User: Which surface does this minibinder cover on its target, the bifunctional transcriptional activator/DNA repair enzyme AdaA from Bacillales?

Target sequence: MPDSINNGHKESHDHRISNDAEMITDEKWQAIINNDAAYNNQFFYAVKSTGIFCKPSCKSRVPKKENVCIFPNTEQALRANFRPCKRCKPTNEKMPDSEWVDLITEYIDKNFTEKLTLESLADICHGSPYHMHRTFKKIKGITLVEYIQQVRVHAAKKYLIQTNKAIGDIAICVGIANAPYFITLFKKKTGQTPARFRQMSKMEETYNGNK

Starting binder: GKEEVIEKVKDLLKAGDDEKVVVLLENAILQGQLTVDEIVEVMKKVIESLTDGDELRLMEDVVEDMADGDPEAKQELFEIADEQFEKIKKAQNQ

The predicted pose of the binder on its target:
């Protein structure tokens, strides 16, 4: 963005801003109708009939061309009395690292039983898998995969204590389709096999042959 | 299994893509294809098979990323990397 430079103590904005706005070119119109994110750092479009301005990539309904005017930056659109779109949020910076790590953590907590990949998780925050891996590790102190494994093992403990499900069925229930892998993982995380963990939890409930 | 992952890692190292190696190995753990201990064995075998010093240097960055939580495995892998680097230097002087 070349110019935050235009903020030098200017007077209040002029109601004739539509006369001062850039005329839309065919190139920019094509960027709008194609939701072309390559243009998001080049211009913003404002819709005179709604008073809203957007990024070119905005997924909102495409406006009538005759209602569109163009601004090179958000500051000029704001001075022209347009408000930022609540969907594409043209004035927002990227989400801080800590906030999107919380978003990913919340997603994992709710969806750990599903098939997950670093790619599918990275799509949630619109980032790359490696960037997500590094940032998650930096902020949480453990890898994202380690976190998922902890959540899955924690859920498995509940099944072992509260049900009589077979070990292989518990593995599936917590999102680990490979039962030998689940057993190895559980032992690594808890110090015991799933079978022994269940046995020890039941020993705390008197063995009288009843159930 | 392990052999397929080893070959993919070597291909990525040839391309200079150590970040993709990390993603590949982390996904292998997440998908239950390989355990953490098996990943350490994969890294060891990859290191021992490298004949290019730049590829070895990239693999050392992978070791830092993957083995940071296991100091004993990390130390073993770097010792193997040092040994392999000496082999590469000797081969280049031949």
């Amino acid at each position: 963005m070349p110019d935050s430079i235009n903020n030098g103590h200017k007077e209040s904005h002029d109601h004739r801003i539509s006369n001062d706005a850039e005329m839309i070119t065919d190139e920019k119109w094509q960027a709008i109708i194609n939701n072309d994110a390559a243009y998001n750092n080049q211009f913003f479009y404002a819709v005179k009939s709604t008073g809203i301005f957007c990024k070119p990539s905005c997924k909102s309904r495409v406006p009538k061309k005759e209602n569109v005017c163009i601004f090179p930056n958000t500051e000029q659109a704001l001075r022209a009395n347009f408000r930022p779109c609540k969907r594409c949020k043209p004035t927002n910076e990227k989400m801080p690292d800590s906030e999107w790590v919380d978003l990913i953590t919340e997603y994992i907590d709710k969806n750990f039983t599903e098939k997950l990949t670093l790619e599918s998780l990275a799509d949630i925050c619109h980032g790359s898998p490696y960037h997500m891996h590094r940032t998650f590790k930096k902020i949480k102190g453990i890898t994202l995969v380690e976190y998922i494994q902890q959540v899955r093992v924690h859920a498995a403990k509940k099944y072992l204590i509260q049900t009589n499900k077979a070990i292989g069925d518990i593995a599936i229930c917590v999102g680990i389709a490979n039962a030998p892998y689940f057993i190895t993982l559980f032992k690594k995380k808890t110090g015991q096999t799933p079978a022994r963990f269940r046995q020890m939890s039941k020993m705390e409930e008197t063995y009288n042959g009843n159930k | 299994g392990k052999e397929e992952v080893i070959e993919k890692v070597k291909d990525l190292l040839k391309a200079g893509d150590d970040e993709k190696v990390v993603v590949l190995l982390e996904n292998a753990i997440l998908q239950g294809q390989l355990t953490v201990d098996e990943i350490v064995e994969v890294m060891k075998k990859v290191i021992e098979s490298l004949t290019d010093g730049d590829e070895l240097r990239l693999m050392e960055d992978v070791v830092e990323d993957m083995a940071d939580g296991d100091p004993e495995a990390k130390q073993e892998l770097f010792e193997i990397a040092d040994e392999q680097f000496e082999k590469i230097k000797k081969a280049q002087n031949q």

Reply: It covers a mostly helical patch. Binder helix 2 lies across target L116, L118, P129, Y130, H133, V145 and I148, while acidic binder residues meet target K137 and K188. Every structure and outcome here reflects how a prediction sees the interface, and none is a laboratory measurement.

User: Is binding to the target worse or better with E26→T?

Reply: Far worse, by prediction. Binder E26, in helix 2, rests against target L118, H133 and V145, and with threonine the binder has no reliable placement. A short, branched side chain probably cannot span that patch. The start remains the running best.

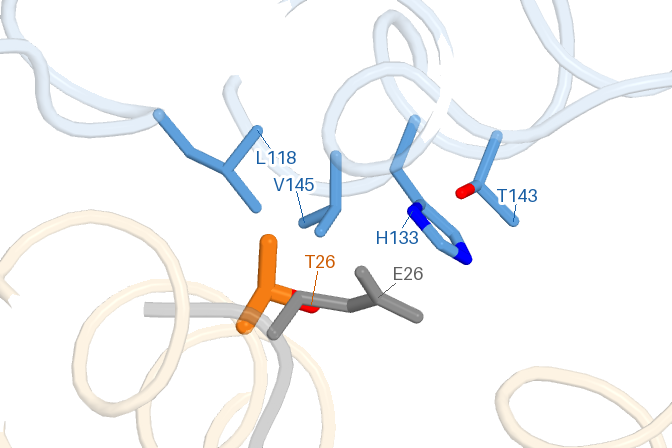
E26→T beside target L118, H133, T143 and V145, with the old side chain gray, the new one orange and target residues blue. These views use one predicted model apiece and draw its polar contacts as dashes; the description keeps to bonds found in a majority of the models.

User: Is V36→D harmful or helpful?

Reply: Helpful, the prediction suggests. Binder V36, in helix 3, only grazes target K188, whereas aspartate forms a salt bridge with it and a hydrogen bond to target Q149. A polar residue plausibly suits these neighbors better, though binder D65 also rearranges its contacts. This mutant becomes the running best.

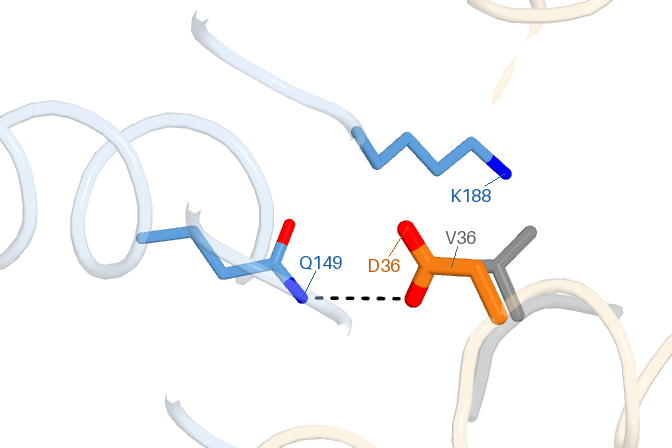
V36→D with target Q149 and K188.

User: Does V22→Q do anything to binding at all?

Reply: Yes, it is predicted to weaken it greatly. Binder V22, in helix 2, sits against the rings of target Y130 and H133. The mutant finds no convincing fit, perhaps because glutamine is too long and polar for that spot. Valine stays.

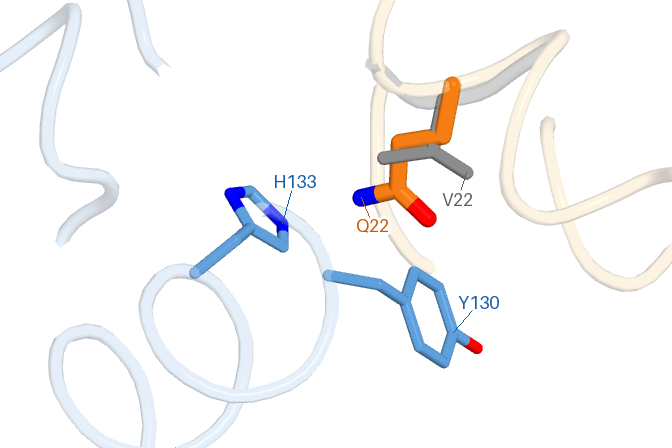
V22→Q with target Y130 and H133.

User: After D65→Y, how well does this binder bind?

Reply: It is expected to bind far less well than before. Binder D65, in helix 4, hydrogen-bonds to target Y130 and, through its backbone, to H133 and K137. With tyrosine the binding arrangement becomes uncertain, possibly because the ring crowds this polar junction. Aspartate is kept.

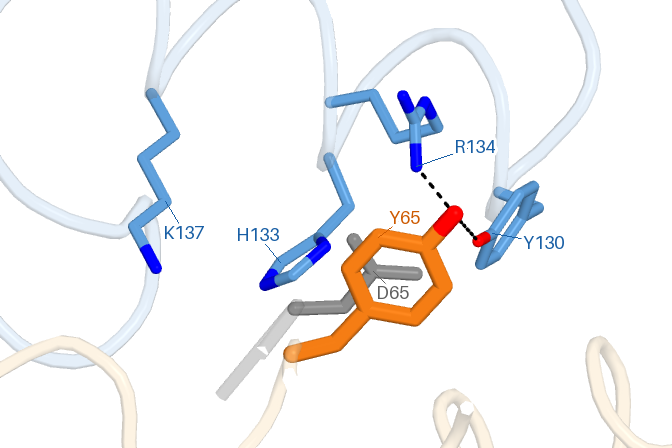
D65→Y among target Y130, H133, R134 and K137.

User: Is binding worse or better with V22→K?

Reply: Far worse, as modelled. The binder again gives up valine's contact with target Y130 and H133 and cannot be placed with confidence. Together with glutamine, lysine suggests that this position needs something compact and nonpolar.

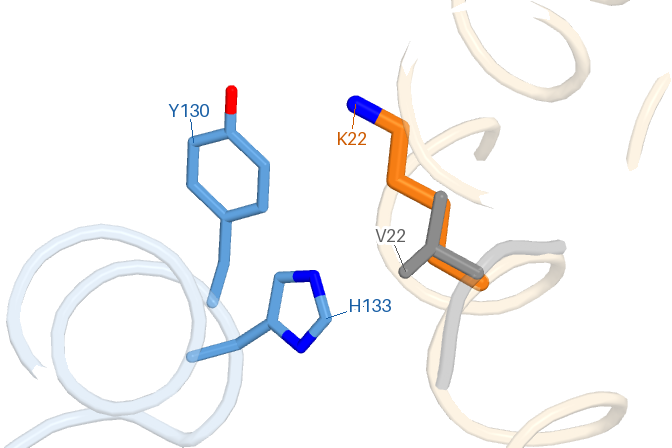
V22→K beside target Y130 and H133.

User: Is D36→S harmful or helpful?

Reply: Neither, apparently: predicted binding is about the same. Serine loses the hydrogen bond to target Q149 and the salt bridge to K188, while binder D65 regains a salt bridge to target K137. Either that compensates, or the earlier gain owes more to replacing valine with something small and polar than to charge. The running best keeps D36.

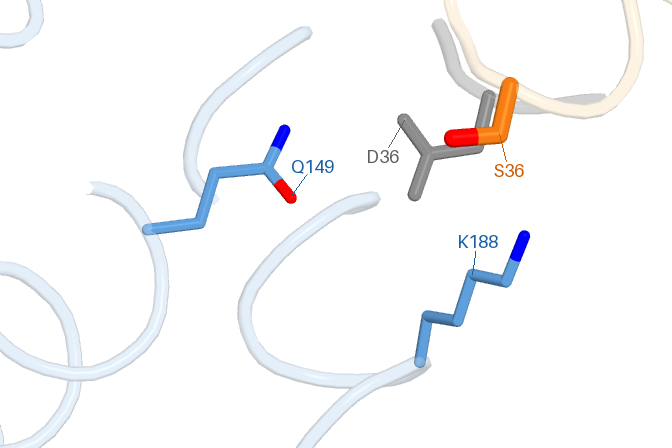
D36→S with target Q149 and K188.

User: Does E26→R affect binding at all?

Reply: Yes, it sharply weakens predicted binding, leaving no dependable arrangement. Arginine is longer than glutamate and opposite in charge, and either difference could spoil the fit against target L118, H133 and V145. The mutation is dropped.

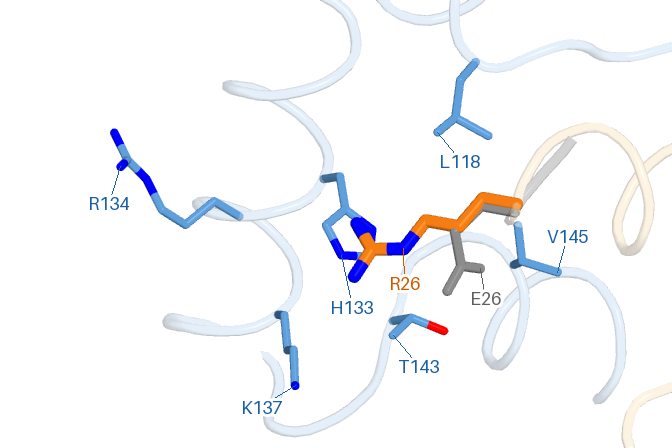
E26→R laid onto the earlier pose, with target L118, H133, R134, K137, T143 and V145.

User: How well does the binder bind after E26→D?

Reply: Less well than before, according to the prediction. Aspartate still touches target L118 and V145, and hydrogen-bonds to H133 instead of lying against it. Neighboring binder N27 loses its packing with target L118. Since the charge is unchanged, glutamate's extra reach seems to matter, and E26 stays.

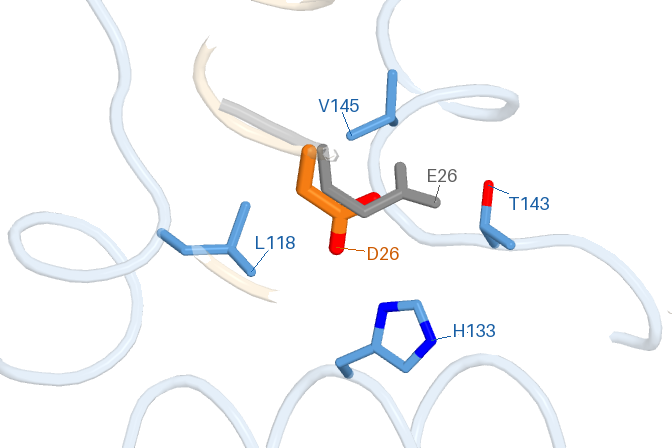
E26→D with target L118, H133, T143 and V145.

User: Is binding worse or better with L30→D?

Reply: It is predicted to be far worse. Binder L30, in helix 2, nestles among target L116, T117, V145 and I148, and the mutant has no trustworthy placement. Burying a charge in this largely hydrophobic patch is probably costly, so leucine is retained.

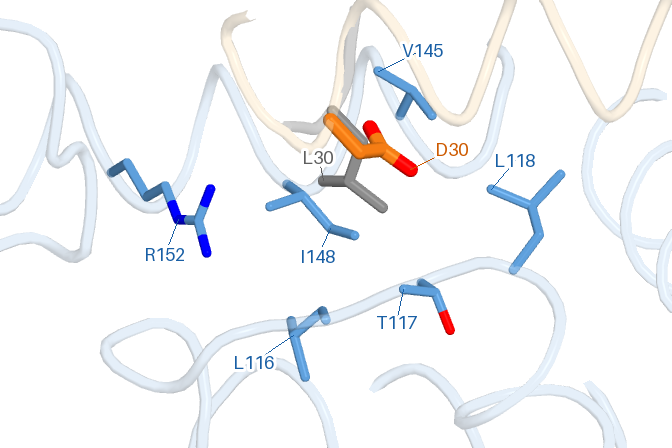
L30→D laid onto the earlier pose, with target L116, T117, L118, V145, I148 and R152.

User: Is E19→F harmful or helpful?

Reply: Very harmful, by prediction. Binder E19, in helix 2, leans on target Y130, and phenylalanine reaches P129 and H133 as well. However, binder V22 and V23 both lose contact with target Y130, and V23 with P129. The ring may gain its contacts at the expense of better ones. E19 stays.

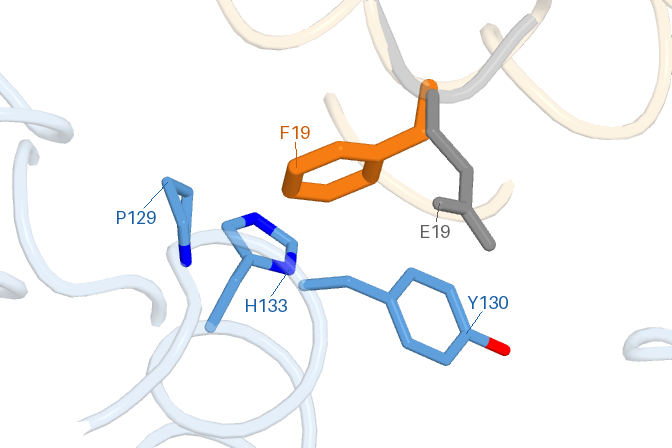
E19→F with target P129, Y130 and H133, the old binder laid onto the new pose.

User: Does I29→L + Q33→E do anything to binding?

Reply: Yes, it strengthens computed binding. In binder helix 2, L29 touches target V145 and makes a backbone hydrogen bond to Y181, just as isoleucine does. Binder loop position 33 has no lasting target contact with either residue. The contacts do not explain the gain, and neither mutation can be credited alone. Both join V36→D in the running best.

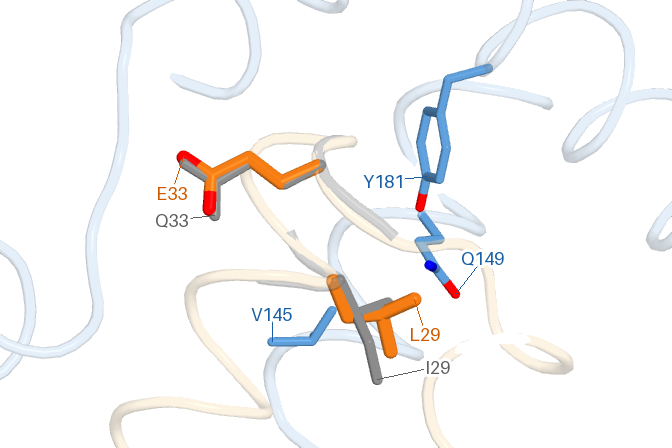
I29→L + Q33→E with target V145, Q149 and Y181, the old binder laid onto the new pose.

User: After V23→F, how well does this binder bind?

Reply: Far less well, the prediction indicates. Binder V23, in helix 2, fits against target L118, P129 and Y130, but no clear binding arrangement emerges with phenylalanine. Both residues are hydrophobic, so size is the likely problem. Valine is kept.

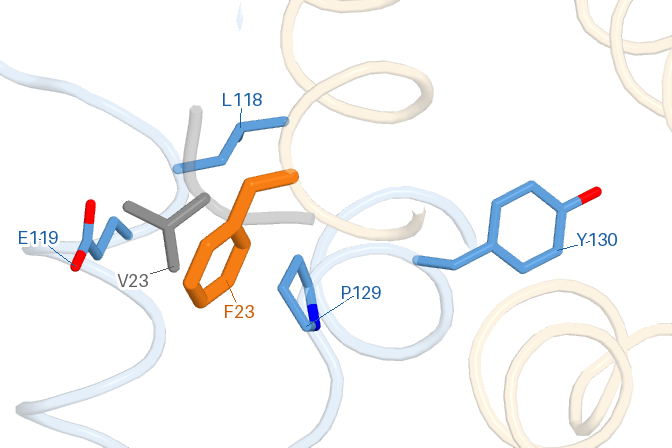
V23→F among target L118, E119, P129 and Y130.

User: Is binding worse or better with E64→G?

Reply: Better, as modelled. Binder E64, in helix 4, makes a backbone hydrogen bond to target K137, while glycine has no persistent target contact. Next door, binder D65 gains a salt bridge to target K137 and a hydrogen bond and packing with H133, although some packing elsewhere is lost. Glycine may let D65 settle more favorably. The running best takes on this mutation.

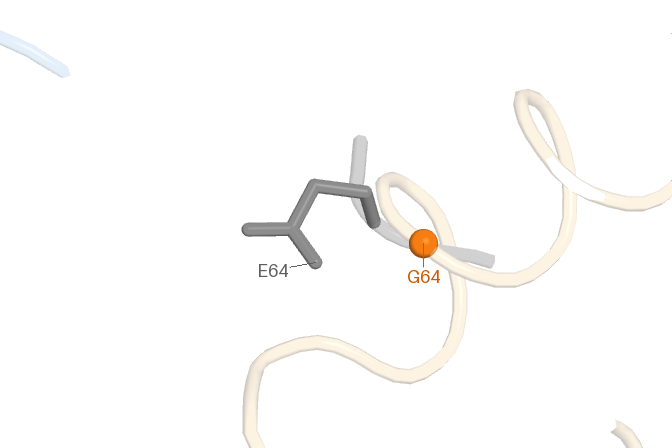
E64→G, with no target residue near enough to draw.

User: Is L29→G harmful or helpful?

Reply: It is predicted to be very harmful. The backbone hydrogen bond to target Y181 survives, but the binder shifts, and its D65 loses the hydrogen bond to target H133 and the salt bridge to K137. Leucine may support helix 2 in a way that flexible glycine cannot. L29 stays.

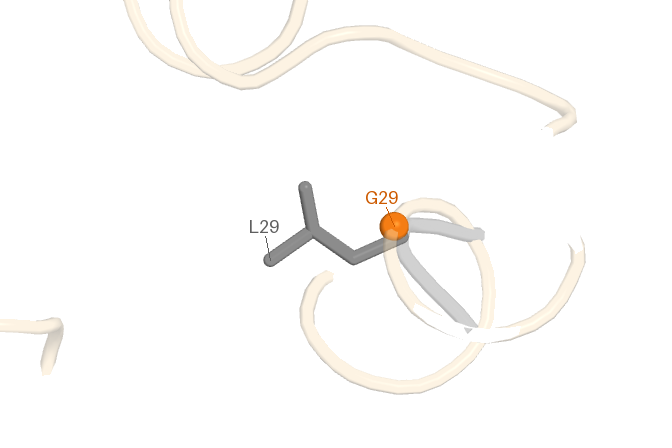
L29→G, the old binder laid onto the new pose, with no target residue near enough to draw.

User: Does D65→A change binding at all?

Reply: Yes, it weakens it in the prediction. Alanine makes backbone hydrogen bonds to target H133 and K137, but lacks aspartate's side-chain bonds to Y130 and H133 and its salt bridge to K137. New packing by binder L29 and T35 seemingly fails to compensate, and D65 is kept.

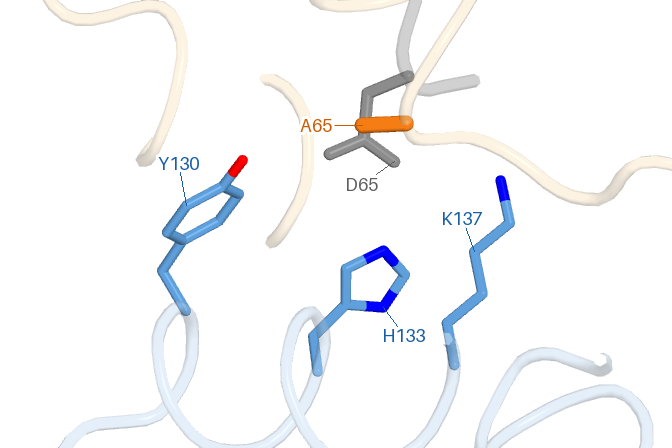
D65→A with target Y130, H133 and K137.

User: After E19→V, how well does the binder bind?

Reply: It is expected to bind far less well. Valine still touches target Y130, so the local contacts offer little explanation. Further away, binder D65 loses contacts with target H133 and K137, which suggests that this mutation, like E19→F, disturbs other parts of the interface. Glutamate remains.

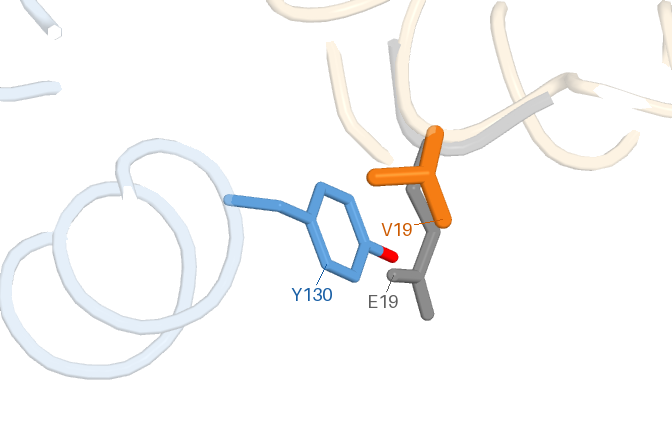
E19→V beside target Y130.

User: Is binding worse or better with D68→W?

Reply: Far worse, by prediction. Binder loop residue D68 lies against target K137 and forms a salt bridge with it. Tryptophan makes no stable target contact, and binder D65 loses its own bridge to that lysine. Losing both charge pairs probably explains the drop, and D68 stays.

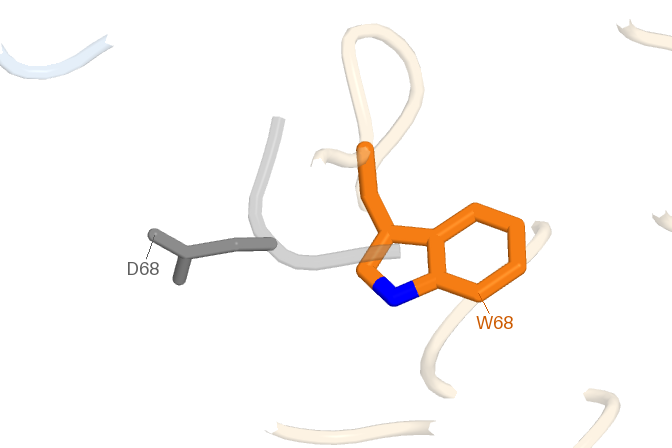
D68→W, the old binder laid onto the new pose, with no target residue near enough to draw.

User: Is N27→S harmful or helpful?

Reply: Very harmful, as computed. Binder N27, in helix 2, touches target L118 and hydrogen-bonds to its backbone and to E119. Serine only brushes L118, and binder V23 and E26 lose contact with it too. Serine is probably too short to replace the amide's anchoring bonds, so N27 is kept.

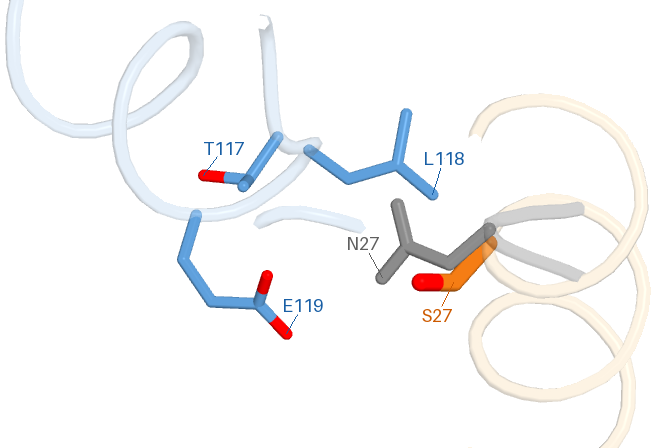
N27→S with target T117, L118 and E119.

User: Which design comes out best overall?

Reply: The one carrying I29→L + Q33→E + V36→D + E64→G. It is predicted to bind far better than the start, with a confidently modelled interface.

Its sequence is: GKEEVIEKVKDLLKAGDDEKVVVLLENALLQGELTDDEIVEVMKKVIESLTDGDELRLMEDVVGDMADGDPEAKQELFEIADEQFEKIKKAQNQ

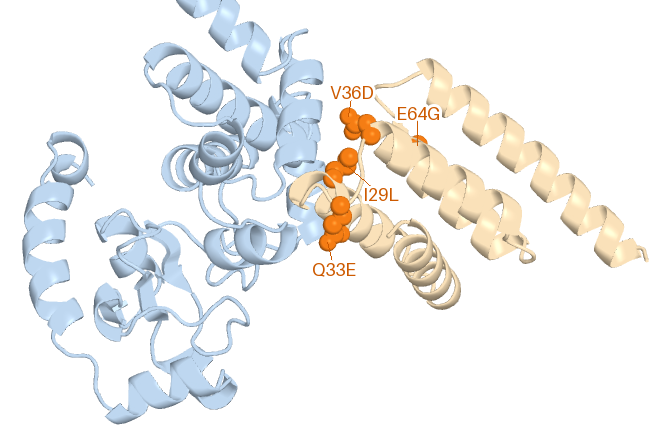
The final complex, with the target pale blue, the binder pale orange and side chains that differ from the start as orange spheres.

User: What does this target want from a binder?

Reply: The predictions favor a closely fitted binder helix 2. That means compact, nonpolar V22 and V23 by target Y130, and hydrophobic L30 among target L116, V145 and I148. It also means glutamate at binder positions 19 and 26, and the N27 amide bonding to target L118 and E119. Beyond that helix, they favor acidic binder D65 and D68 around target K137, and a small polar residue, aspartate or serine, at binder position 36.

They disfavor bulk at binder positions 23, 65 and 68, long polar residues at 22, shorter ones at 26 and 27, arginine at 26, a negative charge at 30, and the hydrophobic replacements tried at 19. Glycine depends on its setting: it is favored at binder position 64, beside D65, but best avoided at 29, in the main binding helix.